Reshaping a minibinder for a GFA family protein

A lysine flanked by prolines stands where a long loop of the target turns into a helix. The target is a GFA family protein from Gammaproteobacteria, and the site runs from that loop and helix, which each bear a tryptophan, to a nearby strand with a phenylalanine. All structures here come from computation, and every gain or loss in binding is a prediction, with no measurement behind it.

Target sequence: MIETTKISATCACGALRLDIKGRPVVQLVCHCTDCRAFSGQPYTEAAFFQAAHCQIHGQTEAMTLNGGSGFPKIHHSCARCKTPLFVTVGALNGACAVPAYRLSPFQFKPQAHIWTREKLDTVSLPTDAPHSPDLPPKPLLDIMLGQFWSKGNE

Starting binder, 90 residues: MKVKVIKKGNLEFRLIVNAGDGKQIFDLYIDGEDIAIVFFNKKQGKAFVFAYDDGAVYASYYSDEVQDKVFEILKEHEDFEEVDKYYEER

The binder presents a sheet to this site. Each candidate adds mutations to the baseline, the best design so far, and is compared with it. Mutations are always in the binder, and they come in groups, so their individual effects can only be inferred.

1. What happens when the starting binder receives N18D and K23G? The candidate ranks lower. K23, in binder strand 3, lies against the target's F71 and P72, whereas glycine only grazes F71. Position 18 loses a faint touch on the target's W149, and binder F50 leaves target S69. Lysine's hydrocarbon stem can cover rings much as a nonpolar side chain does, so its removal is a likely cost.

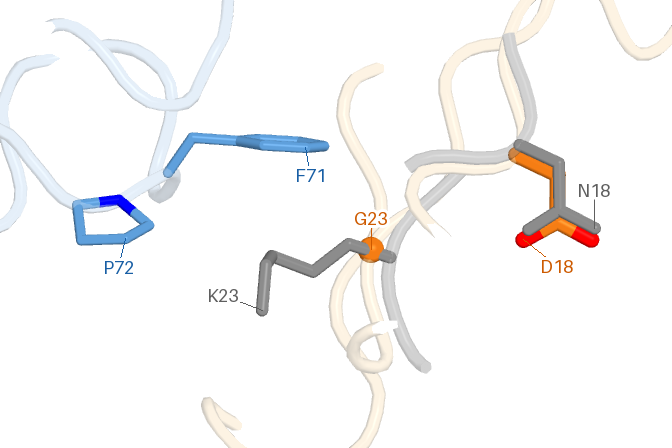
K23G and N18D near target F71 and P72, with old side chains in gray, new ones in orange and target residues in blue. Each close-up shows one of several predicted models, with close polar atoms joined by dashes; the text follows the consensus of the predictions, so the two can differ.

2. How does the binder fare with V17D and F50Y? The pair is computed to be strongly unfavorable. F50, in strand 5, sits among the target's S69, W115, D134 and L135. Tyrosine keeps the last three and hydrogen-bonds to the backbone of G68, and new nonpolar contacts appear elsewhere. However, D17 now puts a carboxylate against the target's W149, where valine offered hydrocarbon. The cost of stripping water from that charge may outweigh the gains.

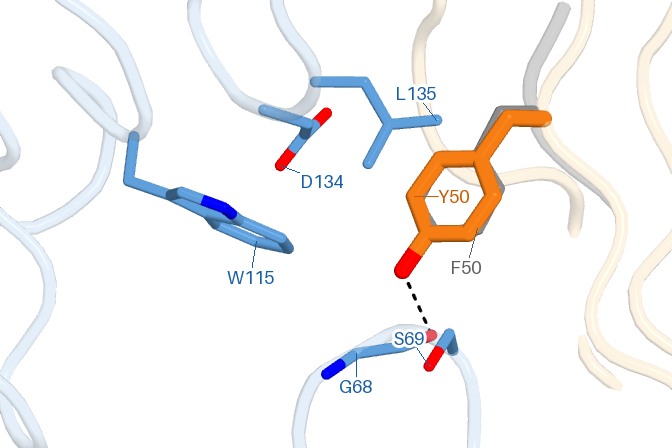
F50Y beside target G68, S69, W115, D134 and L135.

3. What follows from F40L with F50M? They are expected to hurt badly, and the binder can no longer be placed reliably. Binder F40 only brushes the target's F71, while F50 reaches both the S69 loop and the L135 loop. Flexible methionine may fill that space less well than a flat ring, though there are no trustworthy new contacts to check.

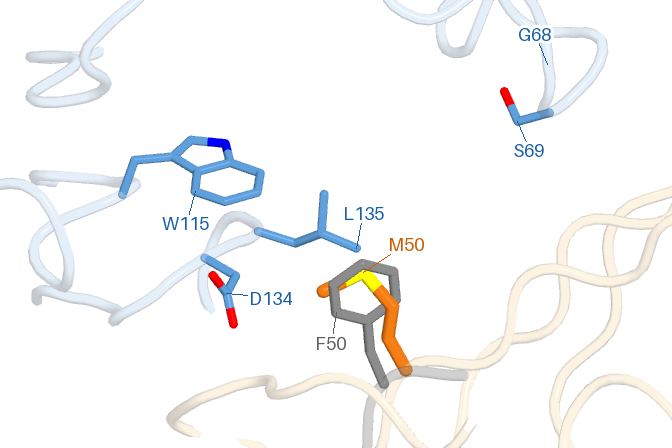
F50M with target G68, S69, W115, D134 and L135.

4. Do K23R, K46R and V57I, all conservative mutations, change the prediction? Yes, they are predicted to destabilize the complex. R23 keeps the target's F71 but lets go of P72. Position 46 stays clear of the target, and position 57, in a binder loop, still just skims P137 and K138. The lost proline contact is the visible difference, suggesting that charge alone does not reproduce lysine's fit.

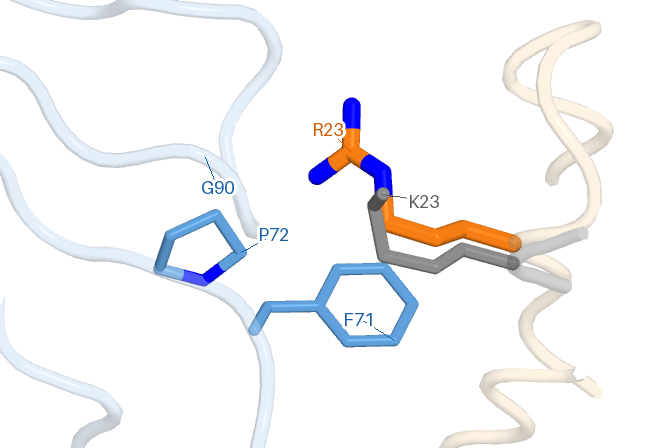
K23R near target F71, P72 and G90.

5. Where does a candidate with K23Y, V57I and Q67A rank? It falls far below the baseline, and the binder shifts on the target. Y23 keeps the target's P72 and hydrogen-bonds to the backbone of G70, but leaves F71. The backbones of binder I57 and Y61 bond to target K138 and D134, respectively, while position 67 remains uninvolved. In exchange, binder I25 loses F71, F39 loses S69, and D34 loses its salt bridge to K138. The new hydrogen bonds apparently cannot repay these losses.

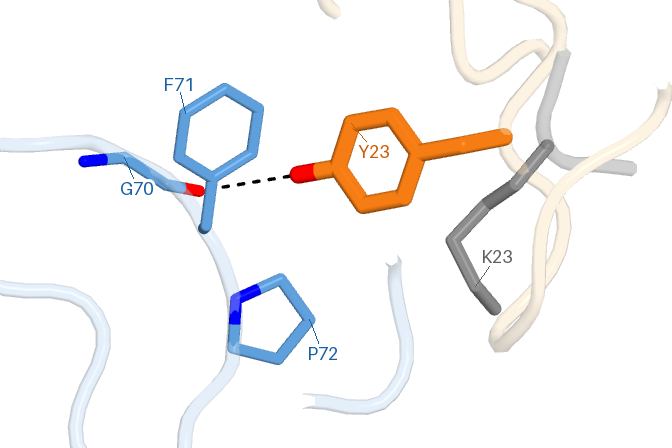
K23Y beside target G70, F71 and P72.

6. What is the effect of N18I, I25Y and F48Y? The combination is computed to be unfavorable. In strand 3, I25 rests on the target's F71. Tyrosine instead reaches A91, L145 and W149 and hydrogen-bonds to the A91 backbone. Y48 keeps target G70 but loses S69, as does binder F39, and position 18 stays marginal. Reaching farther seems a poor trade for loosening the hold on the target's S69 to F71 stretch.

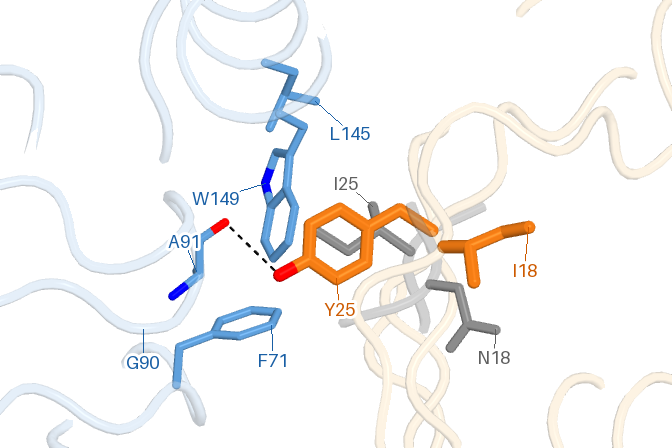
I25Y and N18I with target F71, G90, A91, L145 and W149.

7. How do K23I and Y52D affect the complex? They are predicted to destabilize it greatly, and the binder settles in a different position. I23 meets the target's W149 in place of F71 and P72. D52 still touches target K138, as the strand 5 tyrosine did, but forms no salt bridge with it. Binder D27 does form one, and F39 and V57 gain contacts, yet F50 loses target W115 and D134. Unseating both K23's site and F50 probably accounts for much of the drop.

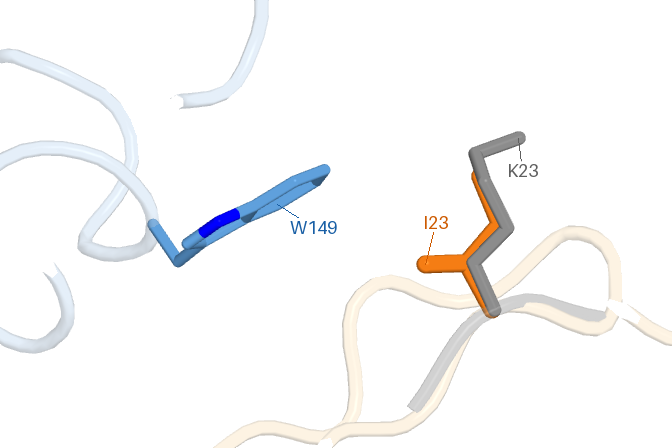
K23I near target W149, with the old binder laid onto the new pose.

8. What comes of V17I, Q44I and F50L? The candidate ranks much lower, with no dependable placement on the target. V17 normally meets the target's W149, and the loop residue Q44 only grazes N66 and G70. Leucine keeps position 50 nonpolar but lacks the ring's breadth. The resemblance to the F50M candidate points toward position 50, without clearing the other mutations.

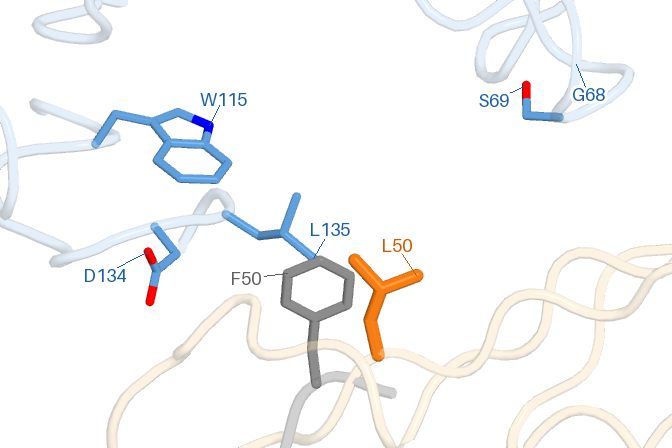
F50L among target G68, S69, W115, D134 and L135.

9. What do V17F, F39Y and F48Y do together? They are expected to hurt severely, leaving the bound arrangement uncertain. F39, in strand 4, spans the target's S69, F71 and L135, and F48 covers S69 and G70. Each tyrosine adds a hydroxyl that needs room and a partner, while F17 adds bulk where valine met target W149. Crowding is plausible, but cannot be confirmed from contacts.

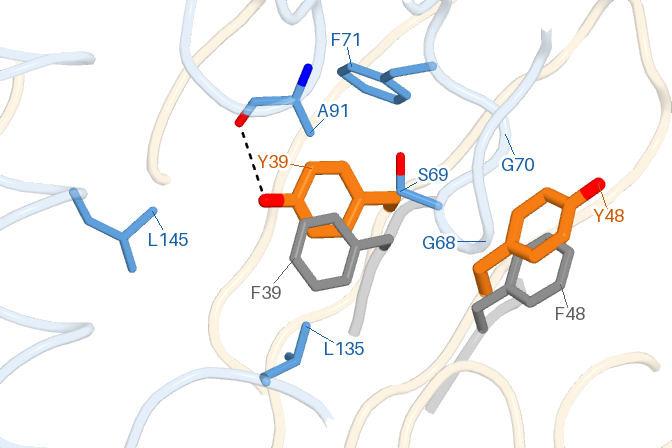
F39Y and F48Y with target G68, S69, G70, F71, A91, L135 and L145.

10. How does the combination of K23Y, D34A and Y58K compare? It is computed to be very unfavorable, and no convincing complex emerges. A34 cannot make the salt bridge from binder strand 4 to the target's K138. Y23 again replaces the lysine that covers target F71 and P72, and K58 brings charge to a loop position that skims S132, P133 and P137. Any of these could contribute.

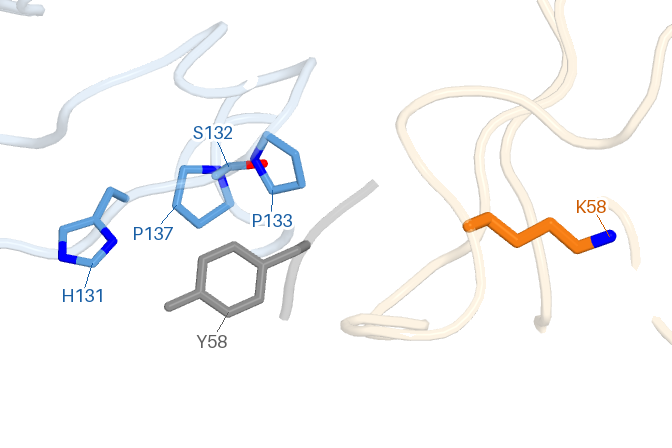
Y58K near target H131, S132, P133 and P137, with the variant laid onto the earlier design's pose.

11. What is predicted for N18D with I25V? These mutations are expected to hurt. V25 still contacts the target's F71, and D18 remains at the fringe of W149. The changes appear elsewhere: binder F50 loses target W115, and binder D27 comes close to the like-charged target D142. A shorter side chain at 25 may let the sheet settle differently, though the link is indirect.

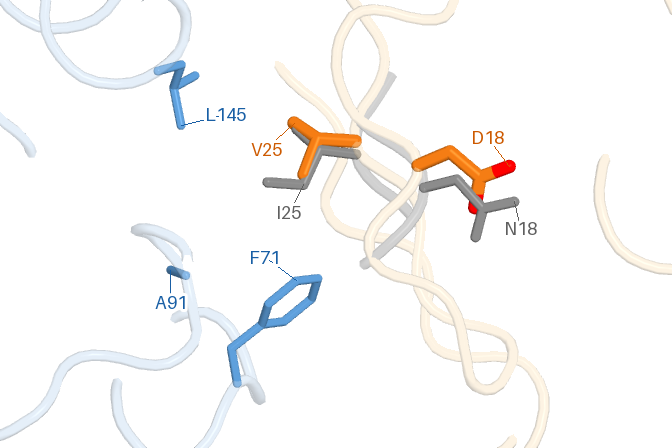
I25V and N18D with target F71, A91 and L145.

12. What happens with D27E, D34F and A56G? The trio is predicted to stabilize the complex and becomes the baseline. D27 had no lasting contact, but the longer E27 forms a salt bridge with the target's K138, despite lying near D142. F34 gives up that role and rests against the lysine, while G56, in a loop, bonds to it backbone to backbone. Binder I37 also reaches K138, and Y52 gains target L135 and a hydrogen bond to the P136 backbone. The lysine's charge, stem and backbone now all have partners, a likely source of the gain.

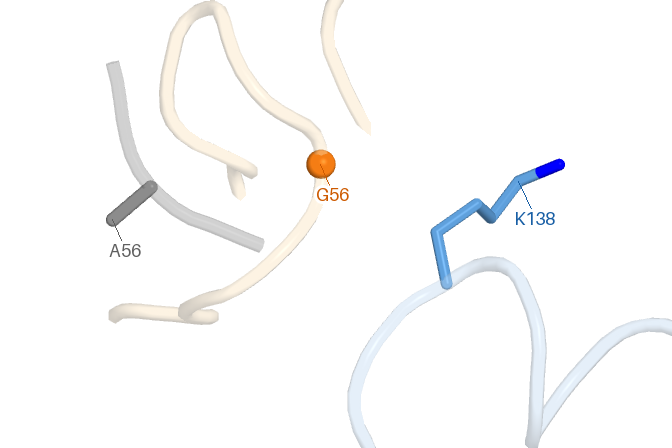
A56G beside target K138, with the old binder laid onto the new pose.

13. How does this baseline respond to A19N and K85A? The candidate ranks lower. Position 19, in strand 2, still meets the target's W149, now with a polar amide in place of a methyl, and position 85 stays away from the interface. Binder N41 gains a hydrogen bond to the target's G70 backbone and Y61 reaches W115, but Y52 loses L135. That loss and the poorer match to tryptophan may both matter.

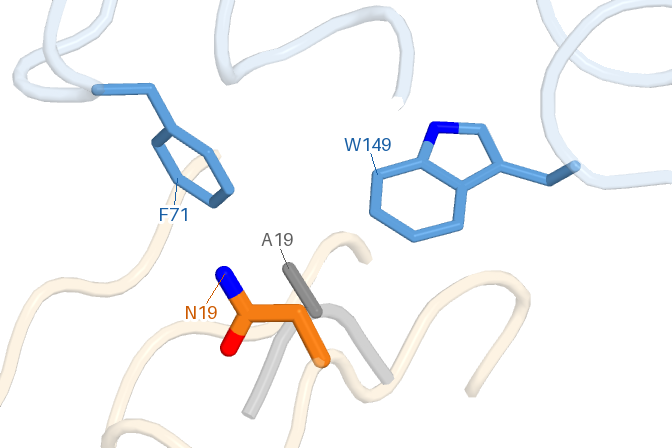
A19N near target F71 and W149.

14. What results from I25M and Y52E? The pair is computed to be highly unfavorable. M25 keeps the target's F71 and adds A91 and L145. Y52, however, lay along target L135, P137 and K138 and bonded to the P136 backbone, whereas E52 scarcely reaches K138. Losing the ring and its hydroxyl is the likelier cause. As with D52, an acid here finds no salt bridge to the lysine.

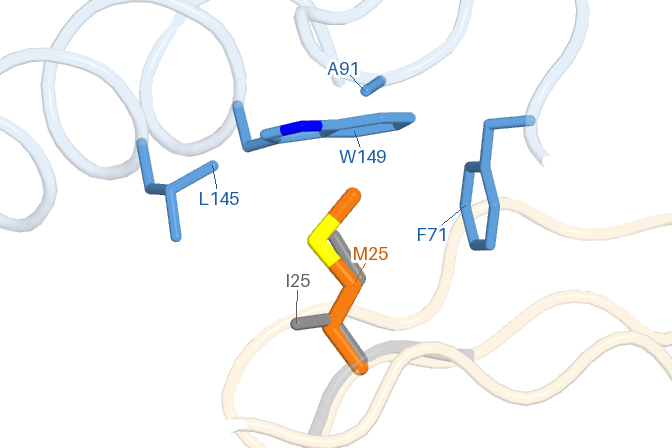
I25M with target F71, A91, L145 and W149.

15. What do F40I and Y61I bring? They are expected to help, and both are carried into the baseline. Position 40 only brushes the target's F71, before and after. In strand 6, Y61 made slight contact with target R117 and D134. Now the backbone of I61 hydrogen-bonds to D134, and binder A59 pairs with that residue backbone to backbone. Isoleucine favors strand geometry and may help this edge of the sheet line up with the target loop.

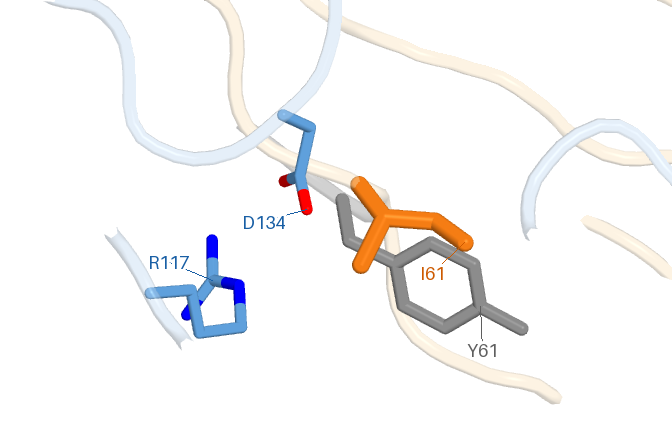
Y61I near target R117 and D134.

16. How do V17M, I40V and I61S fare? They are predicted to destabilize the complex. M17 still meets the target's W149, V40 still grazes F71, and S61 retains the backbone bond to D134, which therefore does not require isoleucine. Binder Y52 does lose target L135, but the contacts at the mutated positions do not explain the decline.

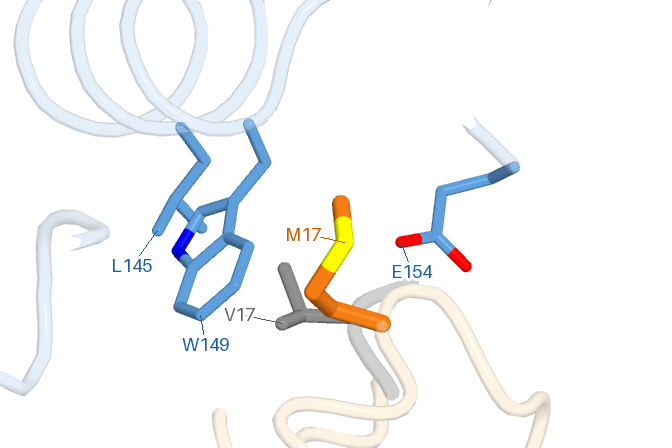
V17M with target L145, W149 and E154.

17. What is the outcome of K23G with S60K? The candidate ranks far lower. Glycine again gives up the target's P72 and most of F71, and binder F50 again loses S69. S60 lightly touched target R117, P133 and D134, while K60 only grazes D134. Binder Q44 gains target N66, but A59 loses its backbone pairing with D134. The interface appears to loosen along both target stretches.

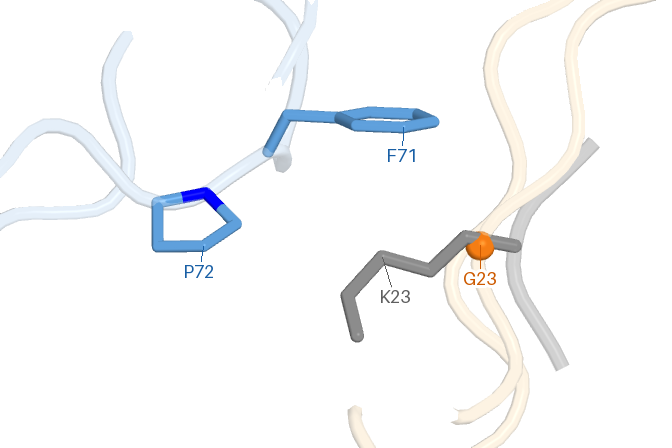
K23G beside target F71 and P72.

The best design is candidate 15, which carries D27E, D34F, F40I, A56G and Y61I. It ranks far above the start, and its interface is predicted with confidence.

Final binder: MKVKVIKKGNLEFRLIVNAGDGKQIFELYIDGEFIAIVFINKKQGKAFVFAYDDGGVYASIYSDEVQDKVFEILKEHEDFEEVDKYYEER

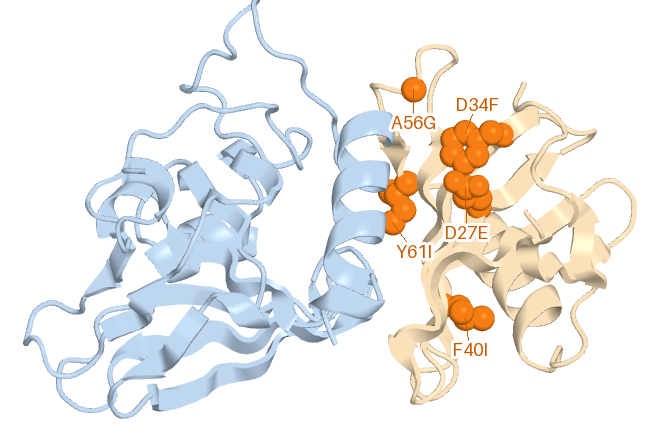
The final complex, with the target in pale blue, the binder in pale orange and side chains that differ from the start as orange spheres.

The predictions favor an aromatic center on the binder's sheet. F39, F48 and F50 cover the target's S69 loop, with F39 and F50 also reaching L135, and Y52 follows the stretch from L135 to K138. Target F71 is covered by the stem of binder K23 and by I25, while small nonpolar V17 and A19 suit target W149.

Around the target's K138, the favored arrangement is a long acid at binder position 27, nonpolar side chains at 34 and 37, and glycine at 56. Binder residues 57 to 61 then run along the target's S132 to P137 loop, with backbone hydrogen bonds to S132 and D134.

Although no mutation was tested alone, the predictions argue against replacing F50 or K23, putting an acid at 52, adding hydroxyls at 39 or 48, and facing target W149 with polar side chains at 17 or 19. They favor keeping both target loops engaged, since candidates that gained hydrogen bonds while loosening that coverage repeatedly ranked lower.